# Editing a minibinder against 6-carboxy-5,6,7,8-tetrahydropterin synthase

The target, 6-carboxy-5,6,7,8-tetrahydropterin synthase: MFEIRWERMFDSAHRIYEHEKKCRYLHGHSYRVKVLIRGELEEHGMLVDFGILKSTIHDLLDHKVILYEKDPLVPLLEKAGQKLVVLDRNPTAENLALFIASLIIRNFENVREVEVGVFETPTQSGFVKMTRENFVEVNYKEII

The 64-residue starting binder: DEEDEEDEEDEEWEEELRILARSARSILEDMGDGGASEPFRFSLRAILNALRRADVDLSLVFAR

The predicted pose of the binder on its target:
């Protein structure tokens, strides 16, 4: 198996929605995502094109508000014309790492393993390792 | 009954607008006098646009 490493920052806003929690403010972060991808080379000798990684991950998430689908803020921001990424779970650092890992495995058939770290600050991150064997699907919707 | 459902939705909507306004105030307080980083500016713009579209008086966000 071959391995590539890719790292990128993006600016997004999110909140964690819990029905009975009193403090659910919308916050912005400069996220750093670090990925390690293992698999087989494609026809052109690449595991995954770095430009396609940028479009698949960075361009999807950058300058978006990321929300849980059950969050009542979703319809409010949609009506306001805000671009959203809506997930089937709360956008915690752990779940964002899971989402990005799911995206990579789902979009690139030659990828066998992925490790993803999502840093909300330089020292605070969520981390996941995913393989095709233990694949977890994260459903999402883009609202543009 | 339908009227009870509408009252609950109105209360949730109003509560979310208040929470959104408090989010904007919190961001403004965290920004202080030095310019804000991009994620703060982005999140503030998103909030203020949403409040404007809901016809919320923005002076309530800035008043103390």
């Amino acid at each position: 198996m071959f391995e590539i490493r890719w790292e990128r920052m993006f600016d997004s806003a999110h909140r964690i929605y819990e029905h009975e929690k009193k403090c659910r403010y919308l916050h912005g972060h400069s996220y750093r995502v670090k990925v390690l991808i293992r698999g087989e080379l494609e026809e052109h000798g690449m595991l995954v094109d770095f430009g396609i990684l940028k479009s698949t991950i960075h361009d999807l998430l950058d300058h978006k508000v990321i929300l849980y689908e059950k969050d009542p803020l979703v319809p409010l921001l949609e009506k306001a014309g805000q671009k959203l990424v809506v997930l089937d779970r709360n956008p915690t650092a752990e779940n964002l790492a899971l989402f990005i890992a799911s995206l990579i495995i789902r979009n690139f058939e030659n990828v066998r393993e992925v490790e993803v770290g999502v840093f909300e600050t330089p020292t605070q991150s969520g981390f996941v390792k995913m393989t095709r064997e233990n694949f977890v699907e994260v459903n999402y919707k883009e609202i543009i | 009954d339908e009227e009870d459902e509408e009252d609950e939705e109105d209360e949730e909507w109003e509560e979310e607008l208040r929470i959104l306004a408090r989010s904007a105030r919190s961001i403004l307080e965290d920004m202080g006098d030095g310019g804000a980083s991009e994620p703060f500016r982005f999140s503030l713009r998103a909030i203020l646009n949403a409040l404007r579209r809901a016809d919320v008086d923005l002076s309530l966000v800035f008043a103390r």

Two binder helices lay across the site. The first faced the target's R24, Y25 and L26 and a nonpolar patch formed by P72, L73 and L76. The second reached the target's D11–A13, G28–S30, H63–V65 and A80.

Nothing was measured in a lab: all structures and outcomes were computed by a prediction model. Each mutant was built from the current lead, the best design up to that point, and compared with it.

## The rim around target Y25 and P72

The first mutant, R22→E with G34→H, was predicted to bind better than the start. Binder R22 had only rested against target Y25, whereas glutamate kept that contact and added a hydrogen bond. H34, like the glycine before it, made no lasting contact. The new bond was a plausible cause, though neither edit was tried alone. Both were carried forward.

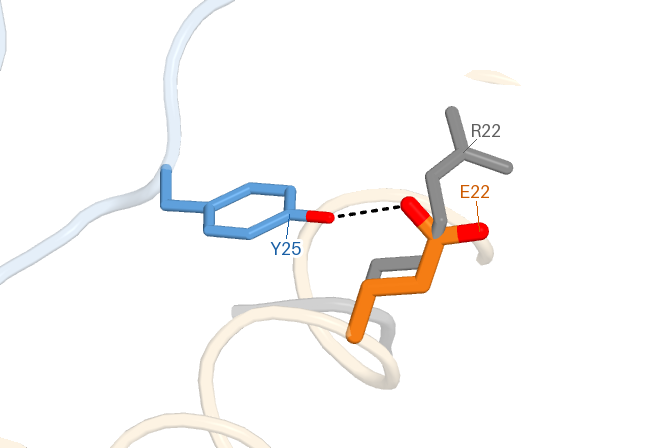
R22→E beside target Y25, with the old side chain gray, the new one orange and target residues blue. These views use one predicted model apiece and draw its polar contacts as dashes; only those that persist from model to model count as bonds in the text.

With E16→A and N49→A introduced, predicted affinity rose. Binder 16 gave up a salt bridge to target R15, but stayed on P72 and picked up L76. A49 grazed target A80 and Q82, while binder S43 gained contact with target H27 and binder A46 with Q82. Smaller side chains may have let the helices settle closer. This mutant became the current lead.

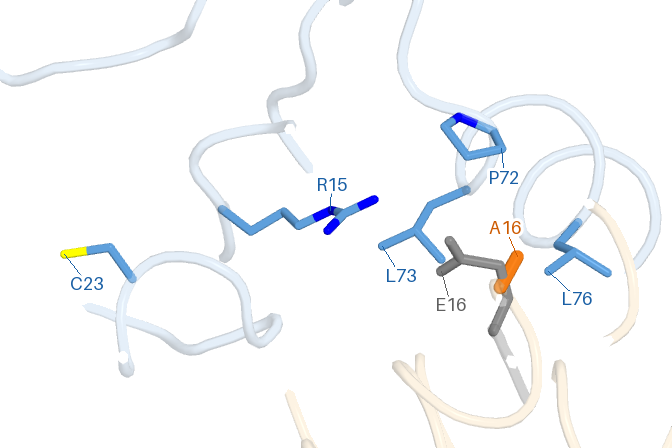
E16→A with target R15, C23, P72, L73 and L76.

The E22→N, A46→E mutant was modelled as looser than the current lead. N22 still touched target Y25 but lacked the hydrogen bond, and E46 stayed against target Q82. Binder F42 lost target V65, and binder S43 lost a hydrogen bond to the backbone of target G28. Either the shorter side chain at 22 or the new charge at 46 could have been responsible.

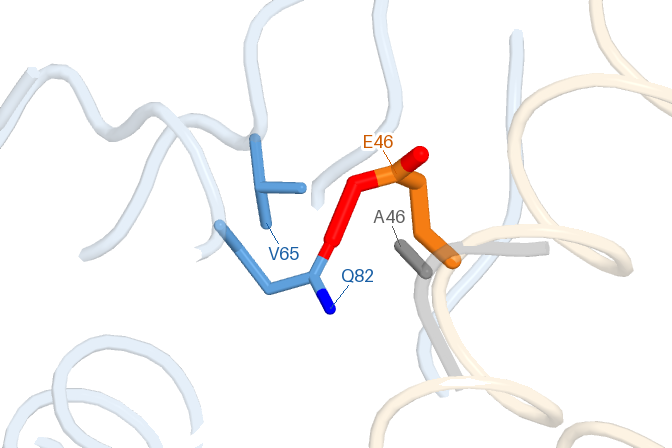
A46→E with target V65 and Q82.

## The central loop and strands

S23→V with F42→Q seemed to hurt predicted binding badly, leaving no reliable pose. Binder S23 had nestled against target Y25 and L26 and hydrogen-bonded to the L26 backbone. Binder F42 had spanned target S12, A13, H63, K64 and V65. Valine has no hydroxyl and glutamine no aromatic face, so either substitution could have been costly.

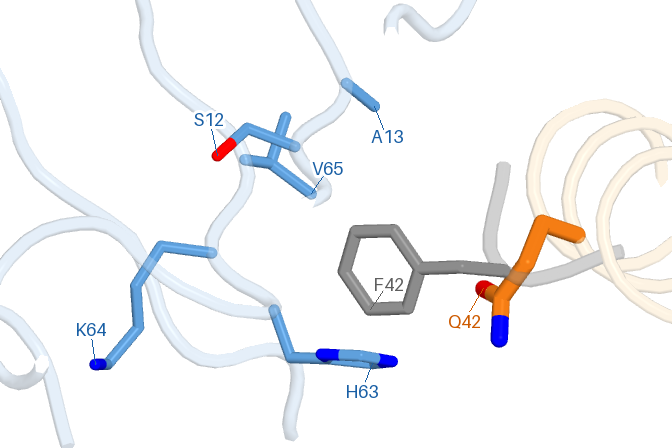
F42→Q laid onto the earlier design's pose, with target S12, A13, H63, K64 and V65.

For the F42→M, A46→V mutant, modelled engagement remained steady, and the lead was unchanged. M42 held target S12, H63 and K64 but let go of A13 and V65. V46 kept target Q82 and added V65 and L77, perhaps making up for the lost ring.

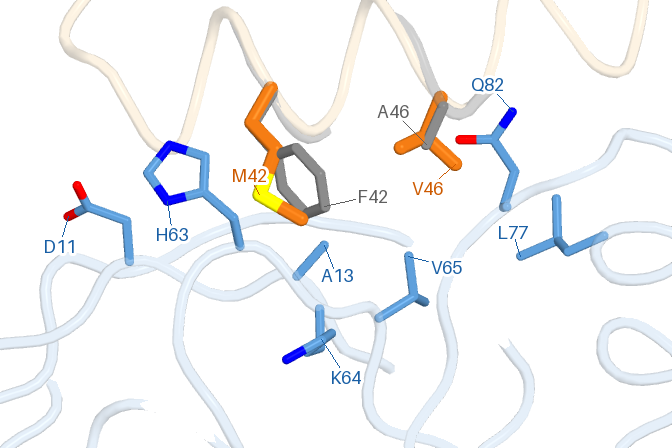
F42→M and A46→V with target D11, A13, H63, K64, V65, L77 and Q82.

For L20→W with A46→Y, the computed call was far worse. Binder L20 had sat on target L73, and binder A46 against Q82. The model could not place the mutant with confidence, so crowding by one or both rings was only an inference.

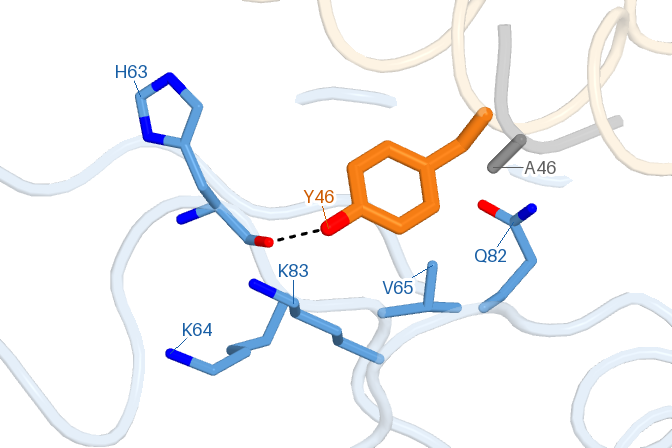
A46→Y with target H63, K64, V65, Q82 and K83.

W13→V with S43→Q made the design bind much worse in the prediction, again without a trustworthy pose. Binder W13 had covered target L76, while binder S43 touched H27 and bonded to the G28 backbone. Glutamine may have been too long for a spot so near the target's main chain, though the valine could also have contributed.

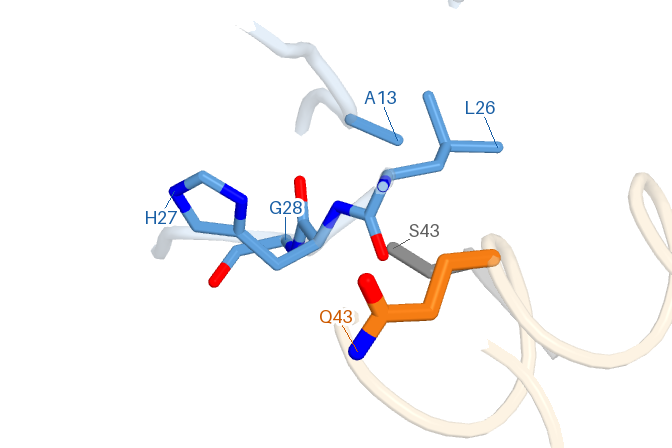
S43→Q with target A13, L26, H27 and G28.

With E12→D and S43→T in place, predicted affinity held steady, and neither edit was kept. The shorter D12 no longer reached target P72. T43 lost the bond to target G28 but touched A13 and L26 as well as H27. That hydrogen bond therefore looked dispensable, at least when a compact side chain offered extra packing.

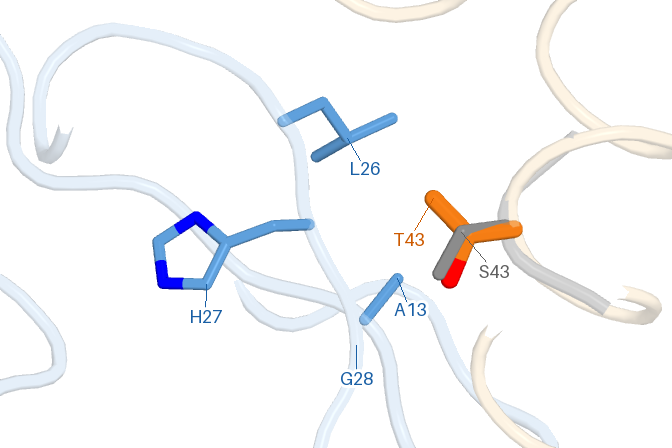
S43→T with target A13, L26, H27 and G28.

## The target helix and the outer contacts

The W13→E, R53→A mutant was modelled as tighter than the current lead and replaced it. E13 still lay on target L76, so that contact did not require an aromatic ring. A53 kept target A80 but left K79, and binder L20 took over an L76 contact from binder A16. Removing an arginine beside the target's lysine may have eased repulsion, but the two edits were never separated.

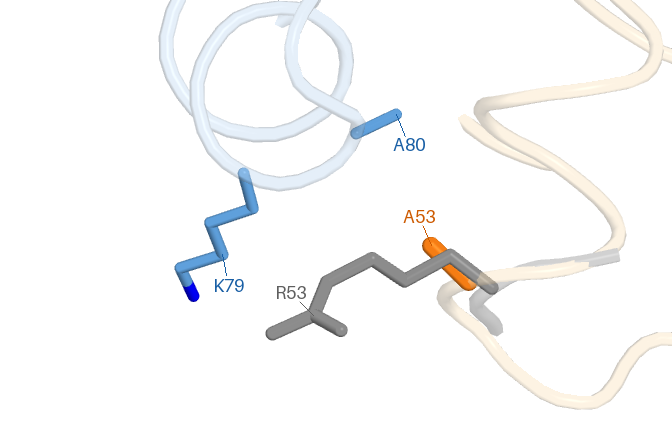
R53→A with target K79 and A80.

D4→S with P39→A seemed not to matter for predicted binding, and the lead stayed. Binder 4 had no steady target contact in either form. Binder P39 had touched target G28, H29 and S30; alanine kept the first two and traded S30 for D11.

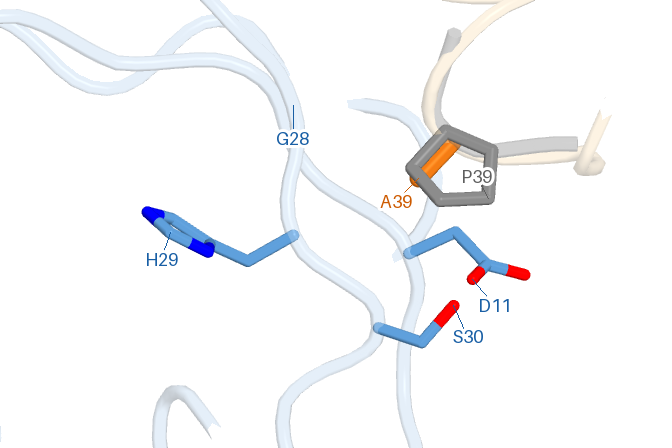
P39→A with target D11, G28, H29 and S30.

Modelled engagement faded sharply in the L17→F, S23→I mutant, and no convincing complex emerged. Binder L17 had rested on target L76, where phenylalanine would need more room. Isoleucine, like valine earlier, replaced the hydroxyl of binder S23 with branched nonpolar bulk, which probably fitted poorly beside the target's L26 backbone.

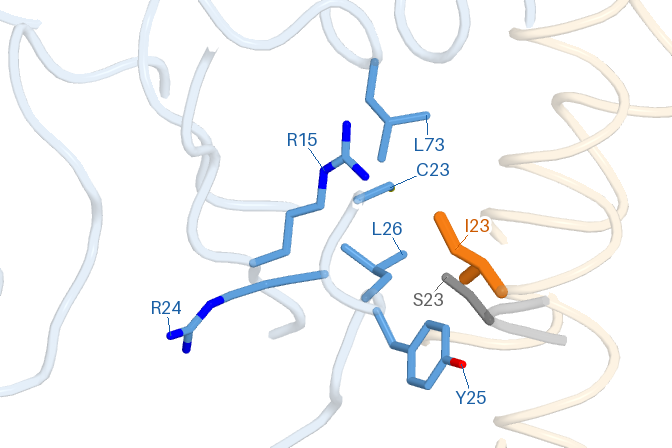
S23→I with target R15, C23, R24, Y25, L26 and L73.

For P39→A with D55→G, the computed call was no difference, so neither was adopted. A39 again touched target D11, G28 and H29, and binder 55, in a loop, had no stable contact before or after. Two matching results suggested that the proline ring was optional.

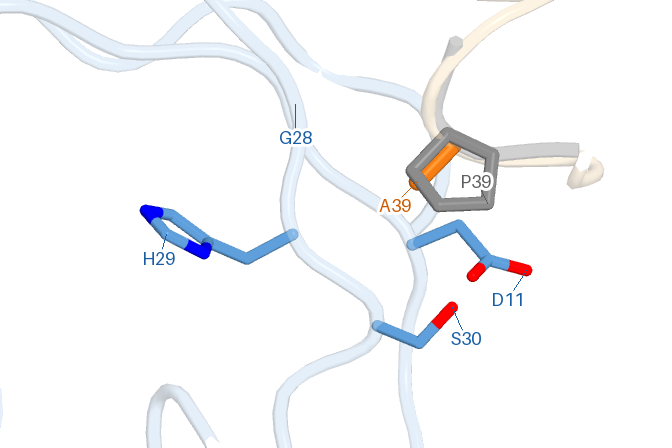
P39→A with target D11, G28, H29 and S30.

## Across the target's leucines and Y25

L20→Y with S23→W was predicted to make the design bind far worse, and its position on the target became uncertain. Binder L20 had lain against target L73 and L76, one helical turn from the contact between binder S23 and target Y25 and L26. Two large rings on that face may have held the helix off the surface.

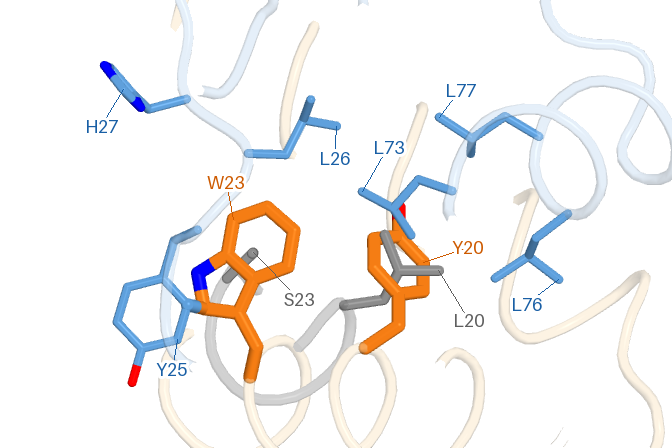
L20→Y and S23→W with target Y25, L26, H27, L73, L76 and L77.

With S23→W and F42→W introduced, predicted affinity fell steeply, with no dependable pose. Binder F42 already fitted against target S12, A13 and H63–V65, and tryptophan may have overfilled that space. However, S23→W had also been in the previous mutant, so the result said little about W42 itself.

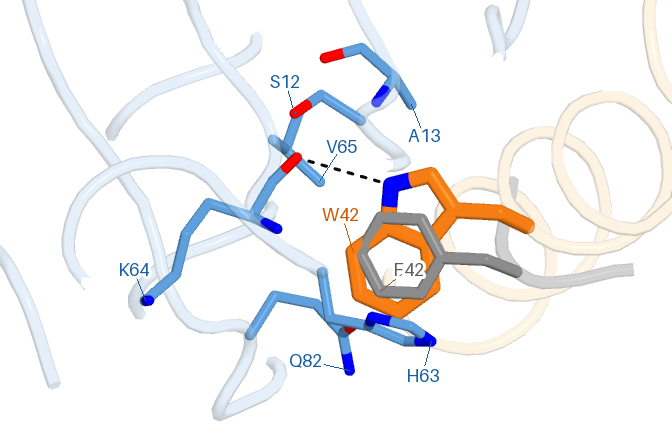
F42→W with target S12, A13, H63, K64, V65 and Q82.

The E13→M, I19→M mutant was modelled as looser than the current lead. M13 stayed on target L76, and M19 added R24 to its contact with Y25. Elsewhere, binder L20 lost target L76 and binder S43 lost its bond to G28. Earlier designs had managed without each of those, so the contacts did not clearly explain the drop.

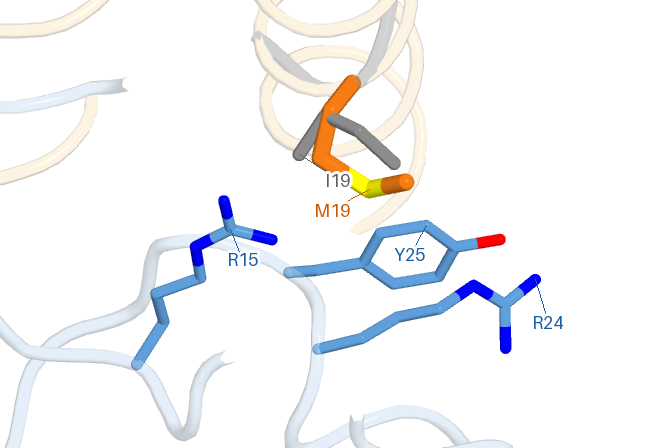
I19→M with target R15, R24 and Y25.

L20→Q with D30→G appeared to hurt predicted binding severely, and the model found no pose it could trust. Glutamine put a polar amide where leucine had met target L73 and L76. Binder D30 had no steady target contact, but glycine there could have destabilized the first helix.

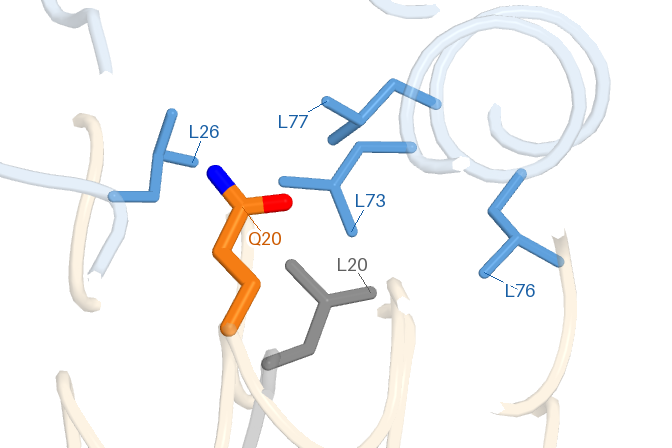
L20→Q laid onto the earlier design's pose, with target L26, L73, L76 and L77.

## What this target wants from a binder

The best design carried W13→E, E16→A, R22→E, G34→H, N49→A and R53→A. It had a confidently modelled interface and was predicted to bind far better than the start.

Its sequence: DEEDEEDEEDEEEEEALRILAESARSILEDMGDHGASEPFRFSLRAILAALRAADVDLSLVFAR

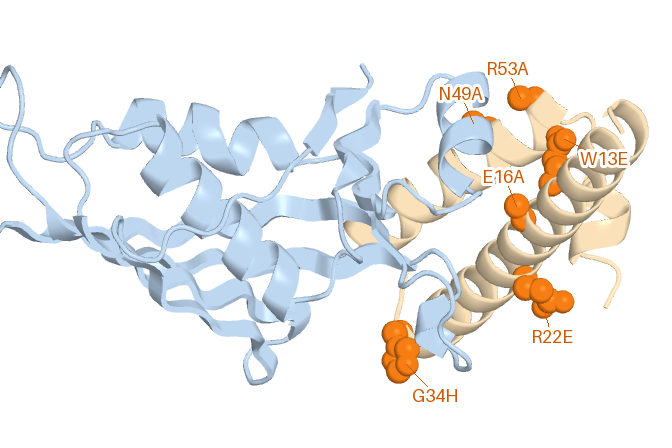
The whole final complex, with the target pale blue, the binder pale orange and side chains that differ from the start as orange spheres.

The predictions favored keeping the binder's core: L17 and L20 on the target's L73/L76 patch, S23 at the target's L26 backbone, and F42 across target S12, A13 and H63–V65. Methionine served at 42 when paired with valine at 46. Binder E38, hydrogen-bonded to target H63, and I47, on target L26, also belonged to the interface but were never varied.

On the second helix, the predictions favored compact side chains: proline or alanine at 39, serine or threonine at 43, and alanine or valine at 46. Around the edge, they favored glutamate at 13 and 22 and alanine at 16, 49 and 53.

They argued against replacing S23 with a larger nonpolar residue, putting an aromatic or polar residue at 20, and placing long or bulky side chains at 43 or 46. Because every edit came with a partner, these patterns were better supported than the effect of any single substitution.